# Questions for a nanobody against an SCP domain-containing protein

The target is an SCP domain-containing protein from *Hermetia illucens*.

Target sequence: MTKKLRNSIISVHNEYRNELSCGLVEDVNKIPFPPAAKMRELKWDNELEYLAGLHVQHCTVAQDECRITSRFKLVGQNVGAIIGCVPNIGGLQIGAATNEILRQWFNEHLGATYRSSDEFQSEPQTDQFFQMINDKTARVGCALALCSFNTTDNILLLTCNYSYKTVNDEAVYTAGAIVTKCDRANSRPSANYRCLCDLDNINLIKRSQPNKAKRLQKKII

Starting nanobody, numbered sequentially along the chain: QVQLQESGGGLVQAGGSLRLSCAASERIFLSKGMGWFRQAPGREREFLAQITSFSGIKYYAESVKDRTTISRDNAKNTVYLEMNNLNADDTGIYFCAATNLVIAPYAEFYDYWGQGTQVTVSS

Structure prediction before any mutation:
Amino acid sequence: MTKKLRNSIISVHNEYRNELSCGLVEDVNKIPFPPAAKMRELKWDNELEYLAGLHVQHCTVAQDECRITSRFKLVGQNVGAIIGCVPNIGGLQIGAATNEILRQWFNEHLGATYRSSDEFQSEPQTDQFFQMINDKTARVGCALALCSFNTTDNILLLTCNYSYKTVNDEAVYTAGAIVTKCDRANSRPSANYRCLCDLDNINLIKRSQPNKAKRLQKKII
Amino acid sequence: QVQLQESGGGLVQAGGSLRLSCAASERIFLSKGMGWFRQAPGREREFLAQITSFSGIKYYAESVKDRTTISRDNAKNTVYLEMNNLNADDTGIYFCAATNLVIAPYAEFYDYWGQGTQVTVSS
């Protein structure tokens, strides 16, 4: 993972979360999802990226089953893939392919109902959208791999890990007037995104230096 | 409940054109990609084209890209395949399918399939 690609992935996530939190995203019936009172701006997390790296090395287009870190007890995960010839996999450069995967995850909102944001039930067609907009998620880390599929084509695999997994029967986010409850999220209104809360660093950042995993001997994109 | 239904098949003269439609249920139409395959007698299913659901990125098999167009109509939950300059090798069953991958030109990555529509090209 390059610095440029990390910055692109995090900014795309935060642009989408901001759009949702501002009340600008519609459900399957063209009903707006309610604005969010304490949607957090995501920060990149190196431990979550490292675990995403382990996942993409298996070259499997499926979620892994057990994700626990010293800092996060219930890690959420989104997985996406594009299959095609190098160097323009599926007709796209890797950066554009990554952004297309992220867009497809978010655009699952077109098949979701706004009521599911209040009382979530897992559904494969919309799970990845709801994971991206969970207001209890403060951290994200992603990895890419280019996996051999056959003699002609490769799989570009993107895995993103999130600090809080969306849970059945929970609200995905707190509805309400934008940024009016950032203090309830240990946050303050973001300078970068008008509808997001900027994470307060008191408990998550001070205590939670990622344990540096010993180096993987193989490279991840 | 029918999730994917192809229409528009039948007999076509060589040199002619076909336009196939695939009506999808609302949920399946919002899969990440929708595509078309065909199966000639005695052969494996062959990928023809795919369109991504939201960005409209189109991906074509090299063998047909010069005469084939895939498109979608979001108001009708329908994906179309147009193919021109037909010949006898275009005879077969044409299938609509949906995938949760962004671009996936291989049948094994499609989770939902229509029943198919027969296209026969006469000389």

Structures and binding effects here are all computed predictions, not measurements.

## K32S

K32 sits in the binder's CDR1, where it packs against the target's Q104 and forms a salt bridge with E108. Would you expect K32S to loosen this binder's hold on the target?

Prediction: No, it tightens it, and the change is carried into the baseline. S32 makes only slight contact with Q104 and Q125, and the salt bridge is gone. Nearby, the backbone of S31 and the side chain of S53 now hydrogen-bond to Q104, while F54 shifts from Q104 to R103. Perhaps the smaller serine leaves room for these neighbours.

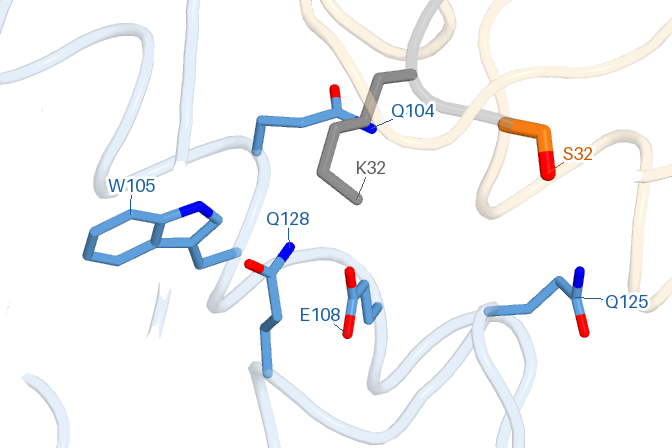
Close-up of K32S, with the old side chain gray, the new one orange and target residues including Q104, E108 and Q125 blue. These views use one predicted model apiece and draw its polar contacts as dashes; the description keeps to bonds found in a majority of the models.

## F109I

F109, in CDR3, packs its aromatic ring against the target's V61, I83 and F149. Would you be able to tell me whether F109I damages the interface between this binder and the target?

Prediction: Yes, binding likely suffers, and by a large margin. The baseline stays as it is. The model does not settle on a reliable binding arrangement, so there are no new contacts to interpret. One inference is that isoleucine, though hydrophobic, cannot replace the aromatic ring.

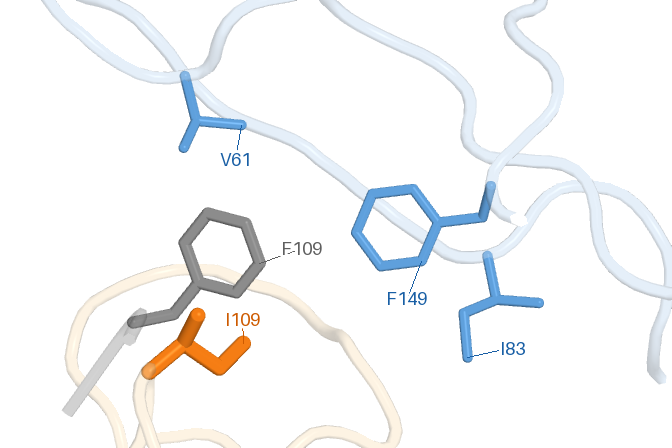
Close-up of F109I with the target's V61, I83 and F149.

## R27I and S31G

Both changes are in CDR1. The side chain of R27 hydrogen-bonds to the backbone of the target's G111, packs there, and forms a salt bridge with E123. S31 packs on E108, and its backbone hydrogen-bonds to Q104. Would swapping the baseline for the R27I, S31G candidate improve our hit against the target?

Prediction: No, a setback. The baseline is kept. I27 has only light contact with V28, G111 and Q125, while G31 keeps the backbone bond to Q104. The likely reason is that uncharged isoleucine cannot pair with E123, but the two changes are not tested apart.

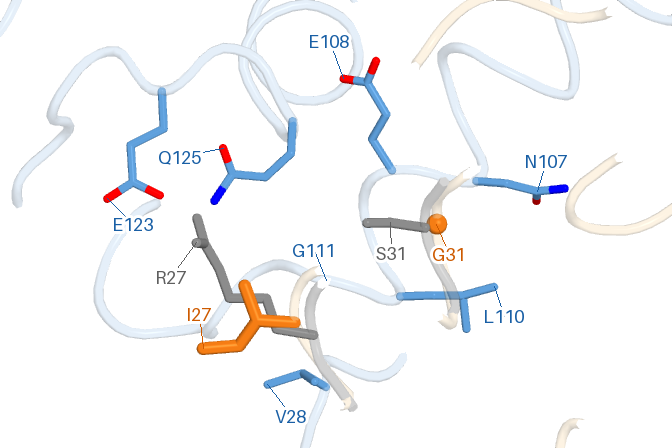
Close-up of R27I and S31G with target residues including E108, G111 and E123.

## F109Y

Position 109 comes up again, with F109 still packed on the target's V61, I83 and F149. Would F109Y make the binder better?

Prediction: Probably not; it looks unchanged, and the baseline stays. Y109 keeps all three contacts, and I57 in CDR2 now packs on E100. Tyrosine retains the aromatic ring, which may be why binding is expected to hold; the added hydroxyl brings no evident benefit.

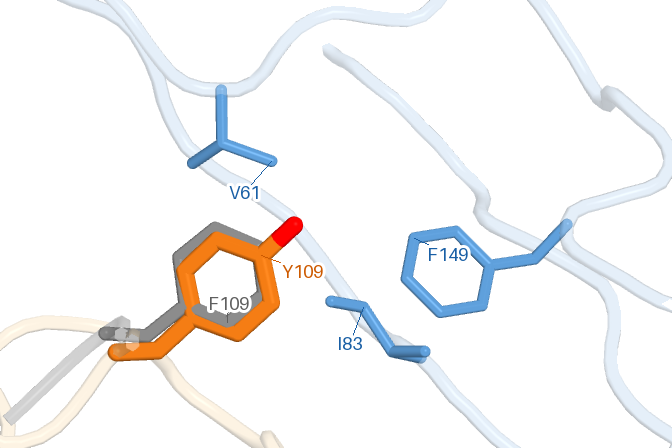
Close-up of F109Y with the target's V61, I83 and F149.

## F54M

F54, in CDR2, packs on R103 and N107, both on a helix of the target. I would like to ask, if you don't mind, whether F54M is bad news for the binding of the binder.

Prediction: No, neither good nor bad. The baseline does not change. M54 stays on N107 and exchanges R103 for L110. Both side chains are sizeable and hydrophobic, so this spot probably does not depend on an aromatic ring.

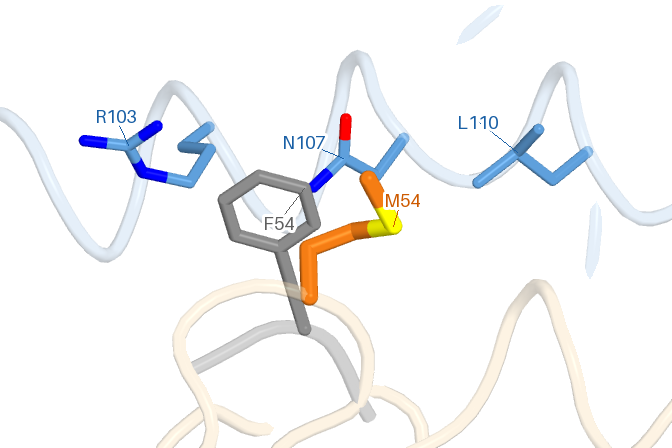
Close-up of F54M with the target's R103, N107 and L110.

## Y112T

Y112, near the end of CDR3, packs on the target's Q125. Would Y112T tighten or loosen the grip on the target?

Prediction: Neither, likely, so the baseline remains. T112 has no lasting contact with the target. The side chain of N100 also loses its hydrogen bond to the backbone of P124, while I57 picks up packing on E100. The tyrosine's contact with Q125 seems to contribute little.

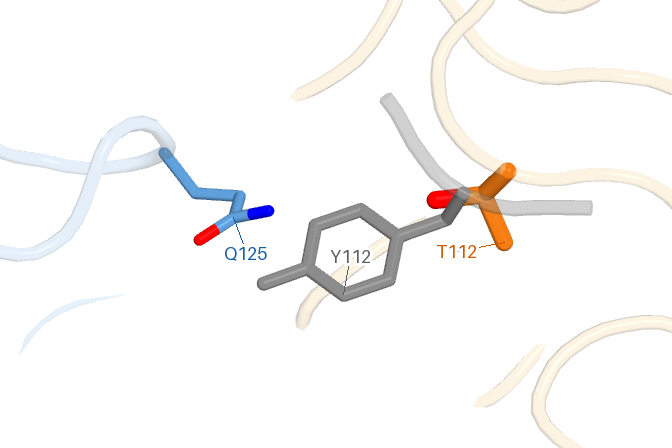
Close-up of Y112T with the target's Q125.

## L101F

L101, in CDR3, packs on the target's V61. Would you expect L101F to loosen this binder's hold on the target?

Prediction: Yes, it loosens, and the baseline is retained. Yet F101 touches more, reaching G80 and A81 as well as V61. The contacts do not explain the loss; a bulkier ring may simply fit less comfortably here.

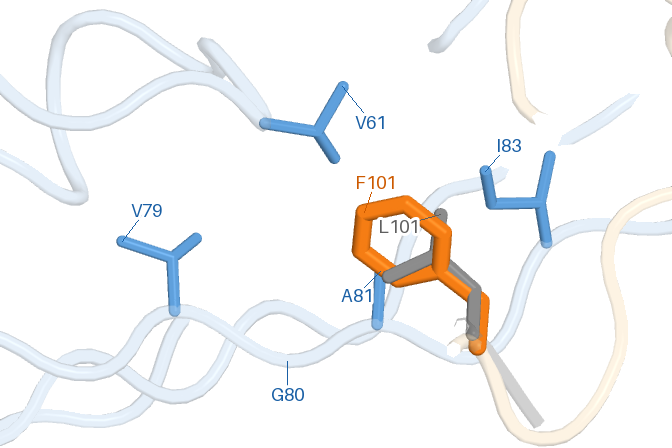
Close-up of L101F with target residues including V61, G80 and A81.

## N100R and P105I

Two CDR3 positions change together. The side chain of N100 hydrogen-bonds to the backbone of the target's P124, and P105 packs on I83. Would you be able to tell me whether N100R with P105I damages the interface between this binder and the target?

Prediction: No, binding likely holds at the level of the baseline, which stays. R100 keeps the bond to P124 and also packs on it. I105 pairs backbone to backbone with I83 and packs on G84 and D153, while L101 gains contact with I83. Why these additions bring no predicted gain is unclear from the contacts.

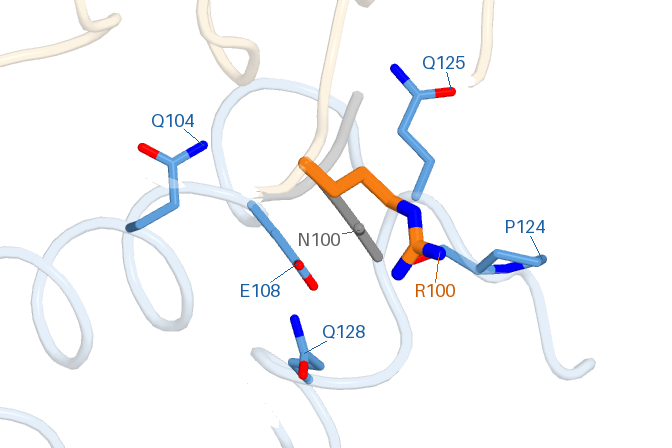
Close-up of N100R with target residues including P124 and Q125.

## L30G

L30, in CDR1, packs on L110 of the target's helix. Would swapping the baseline for the L30G candidate improve our hit against the target?

Prediction: Yes, an improvement, and G30 joins the baseline. Glycine has no side chain to pack, leaving only slight contact with N107 and L110. The contacts do not account for the gain, though they suggest that the leucine's packing was not needed.

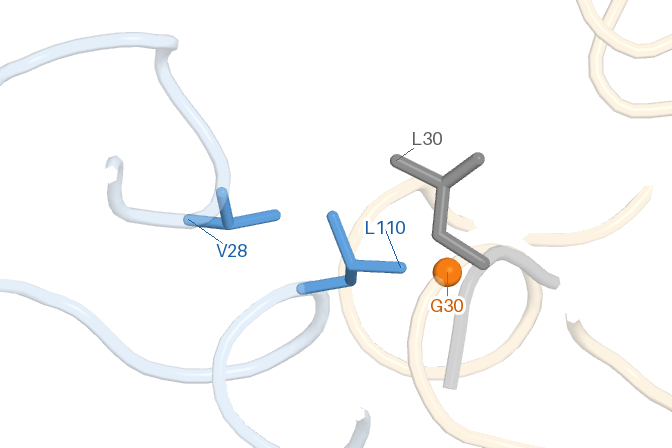
Close-up of L30G with the target's V28 and L110.

## E26I and D111Y

E26, in CDR1, lightly touches the target's V28 and L110. D111, in CDR3, lightly touches P124. Would E26I with D111Y make the binder better?

Prediction: Probably, yes, and both changes enter the baseline. I26 packs on V28, Y111 packs on P124, and Y59 in CDR2 gains packing on G84. A plausible reason is that hydrophobic and aromatic side chains suit these nonpolar target residues better than acidic ones. The two changes arrive together, so their shares are unknown.

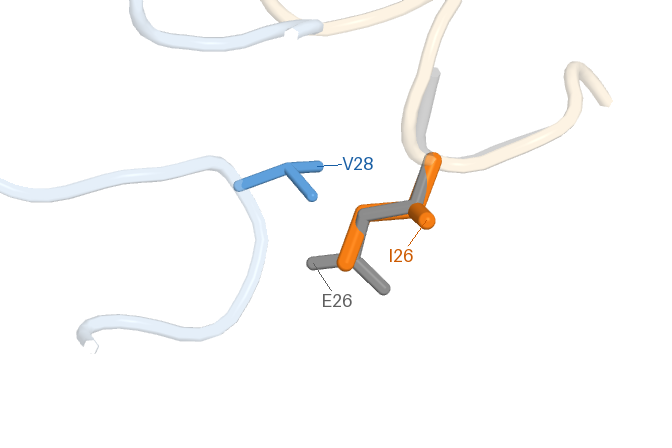
Close-up of E26I with the target's V28.

## I57K

I57, in CDR2, packs on the target's E100. I would like to ask, if you don't mind, whether I57K is bad news for the binding of the binder.

Prediction: Yes, it's bad news, and on a large scale. The baseline is unchanged. K57 does form a salt bridge with E100, but it also lies close to R103, which carries the same charge. S55 loses its hydrogen bond to E100, and Y59 loses both its packing on G84 and its side-chain bond to the backbone of C85. Repulsion from R103 and these losses may outweigh the new salt bridge.

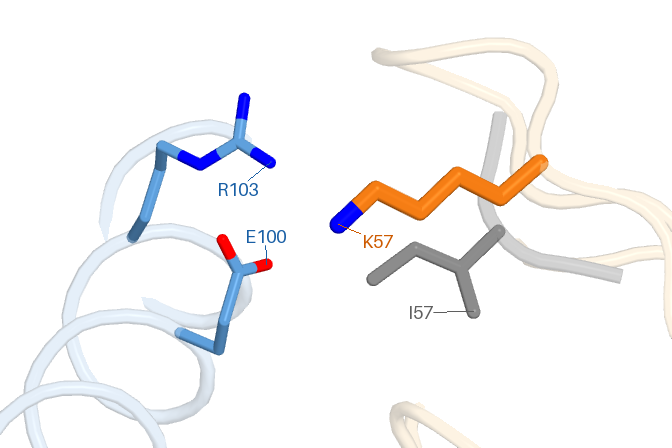
Close-up of I57K with the target's E100 and R103.

## G30Y

G30, now part of the baseline, only skims the target's N107 and L110. Would G30Y tighten or loosen the grip on the target?

Prediction: Neither, likely, and glycine stays. Y30 packs on L110, but Y59 loses its packing on G84. Contact with L110 again seems to add little at this position.

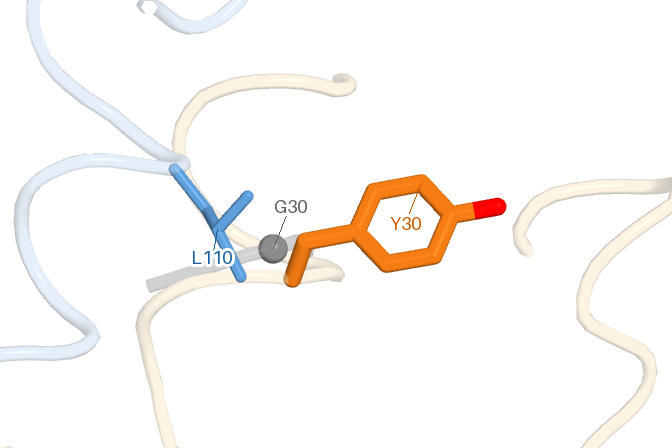
Close-up of G30Y with the target's L110.

## L101T

In the current baseline, L101 packs on the target's V61, G80 and A81. Would you expect L101T to loosen this binder's hold on the target?

Prediction: Yes, it loosens, so leucine stays. T101 keeps only A81, and Y59 loses G84. Threonine is smaller and more polar, which probably leaves this hydrophobic patch less well covered.

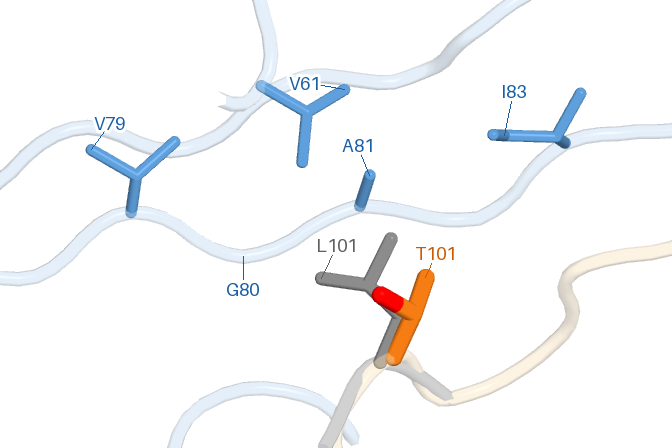
Close-up of L101T with target residues including V61, G80 and A81.

## F109W

F109 still packs on the target's V61, I83 and F149. Would you be able to tell me whether F109W damages the interface between this binder and the target?

Prediction: Yes, binding likely suffers, and severely; the baseline stands. Once more the model gives no dependable placement, so no contacts can be compared. Tryptophan is aromatic but larger, and may be too big for the space.

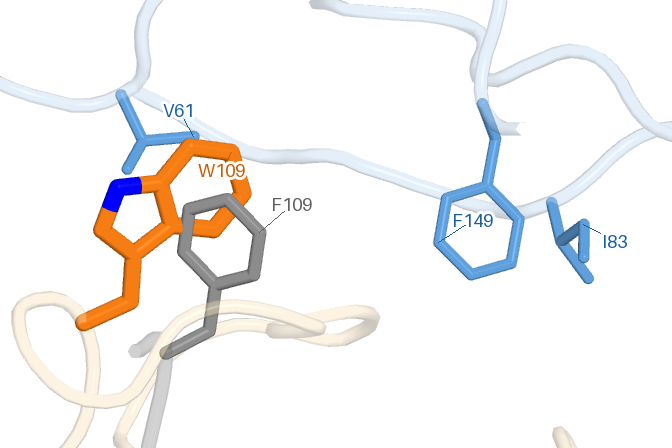
Close-up of F109W with the target's V61, I83 and F149.

## The final design

The best candidate carries K32S, L30G, E26I and D111Y, and is predicted to bind far better than the starting design.

Final sequence: QVQLQESGGGLVQAGGSLRLSCAASIRIFGSSGMGWFRQAPGREREFLAQITSFSGIKYYAESVKDRTTISRDNAKNTVYLEMNNLNADDTGIYFCAATNLVIAPYAEFYYYWGQGTQVTVSS

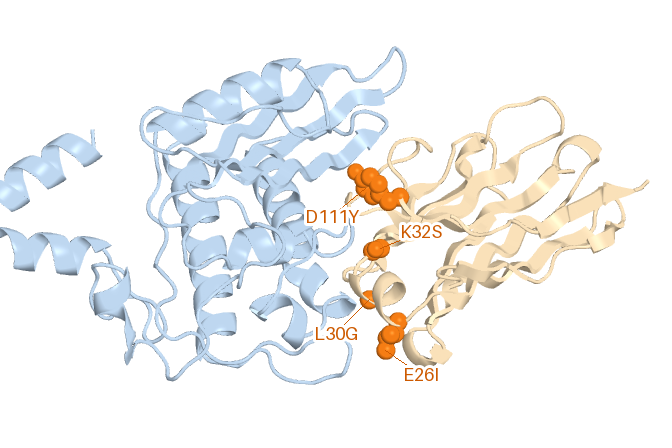
The whole final complex, with the target pale blue, the binder pale orange and the side chains that differ from the start shown as orange spheres.

## What does this target want from a binder?

The predictions favor a hydrophobic CDR3 core. Position 109 wants a phenylalanine-sized aromatic ring against V61, I83 and F149: tyrosine holds, while isoleucine and tryptophan fare far worse. Position 101 favors leucine over both phenylalanine and threonine.

In CDR2, position 57 favors isoleucine beside E100; avoid lysine there, with R103 close by. Position 54 accepts phenylalanine or methionine.

In CDR1, serine is favored over lysine at 32, and glycine over leucine at 30, where tyrosine does no better than glycine. Keeping R27, which can pair with E123, looks wise, though its replacement is tested only alongside S31G. Isoleucine at 26 and tyrosine at 111 are favored as a pair, over V28 and P124. Position 112 tolerates the loss of its tyrosine.

More contacts do not reliably mean a better prediction: L101F adds some and looks worse, while L30G gives some up and looks better.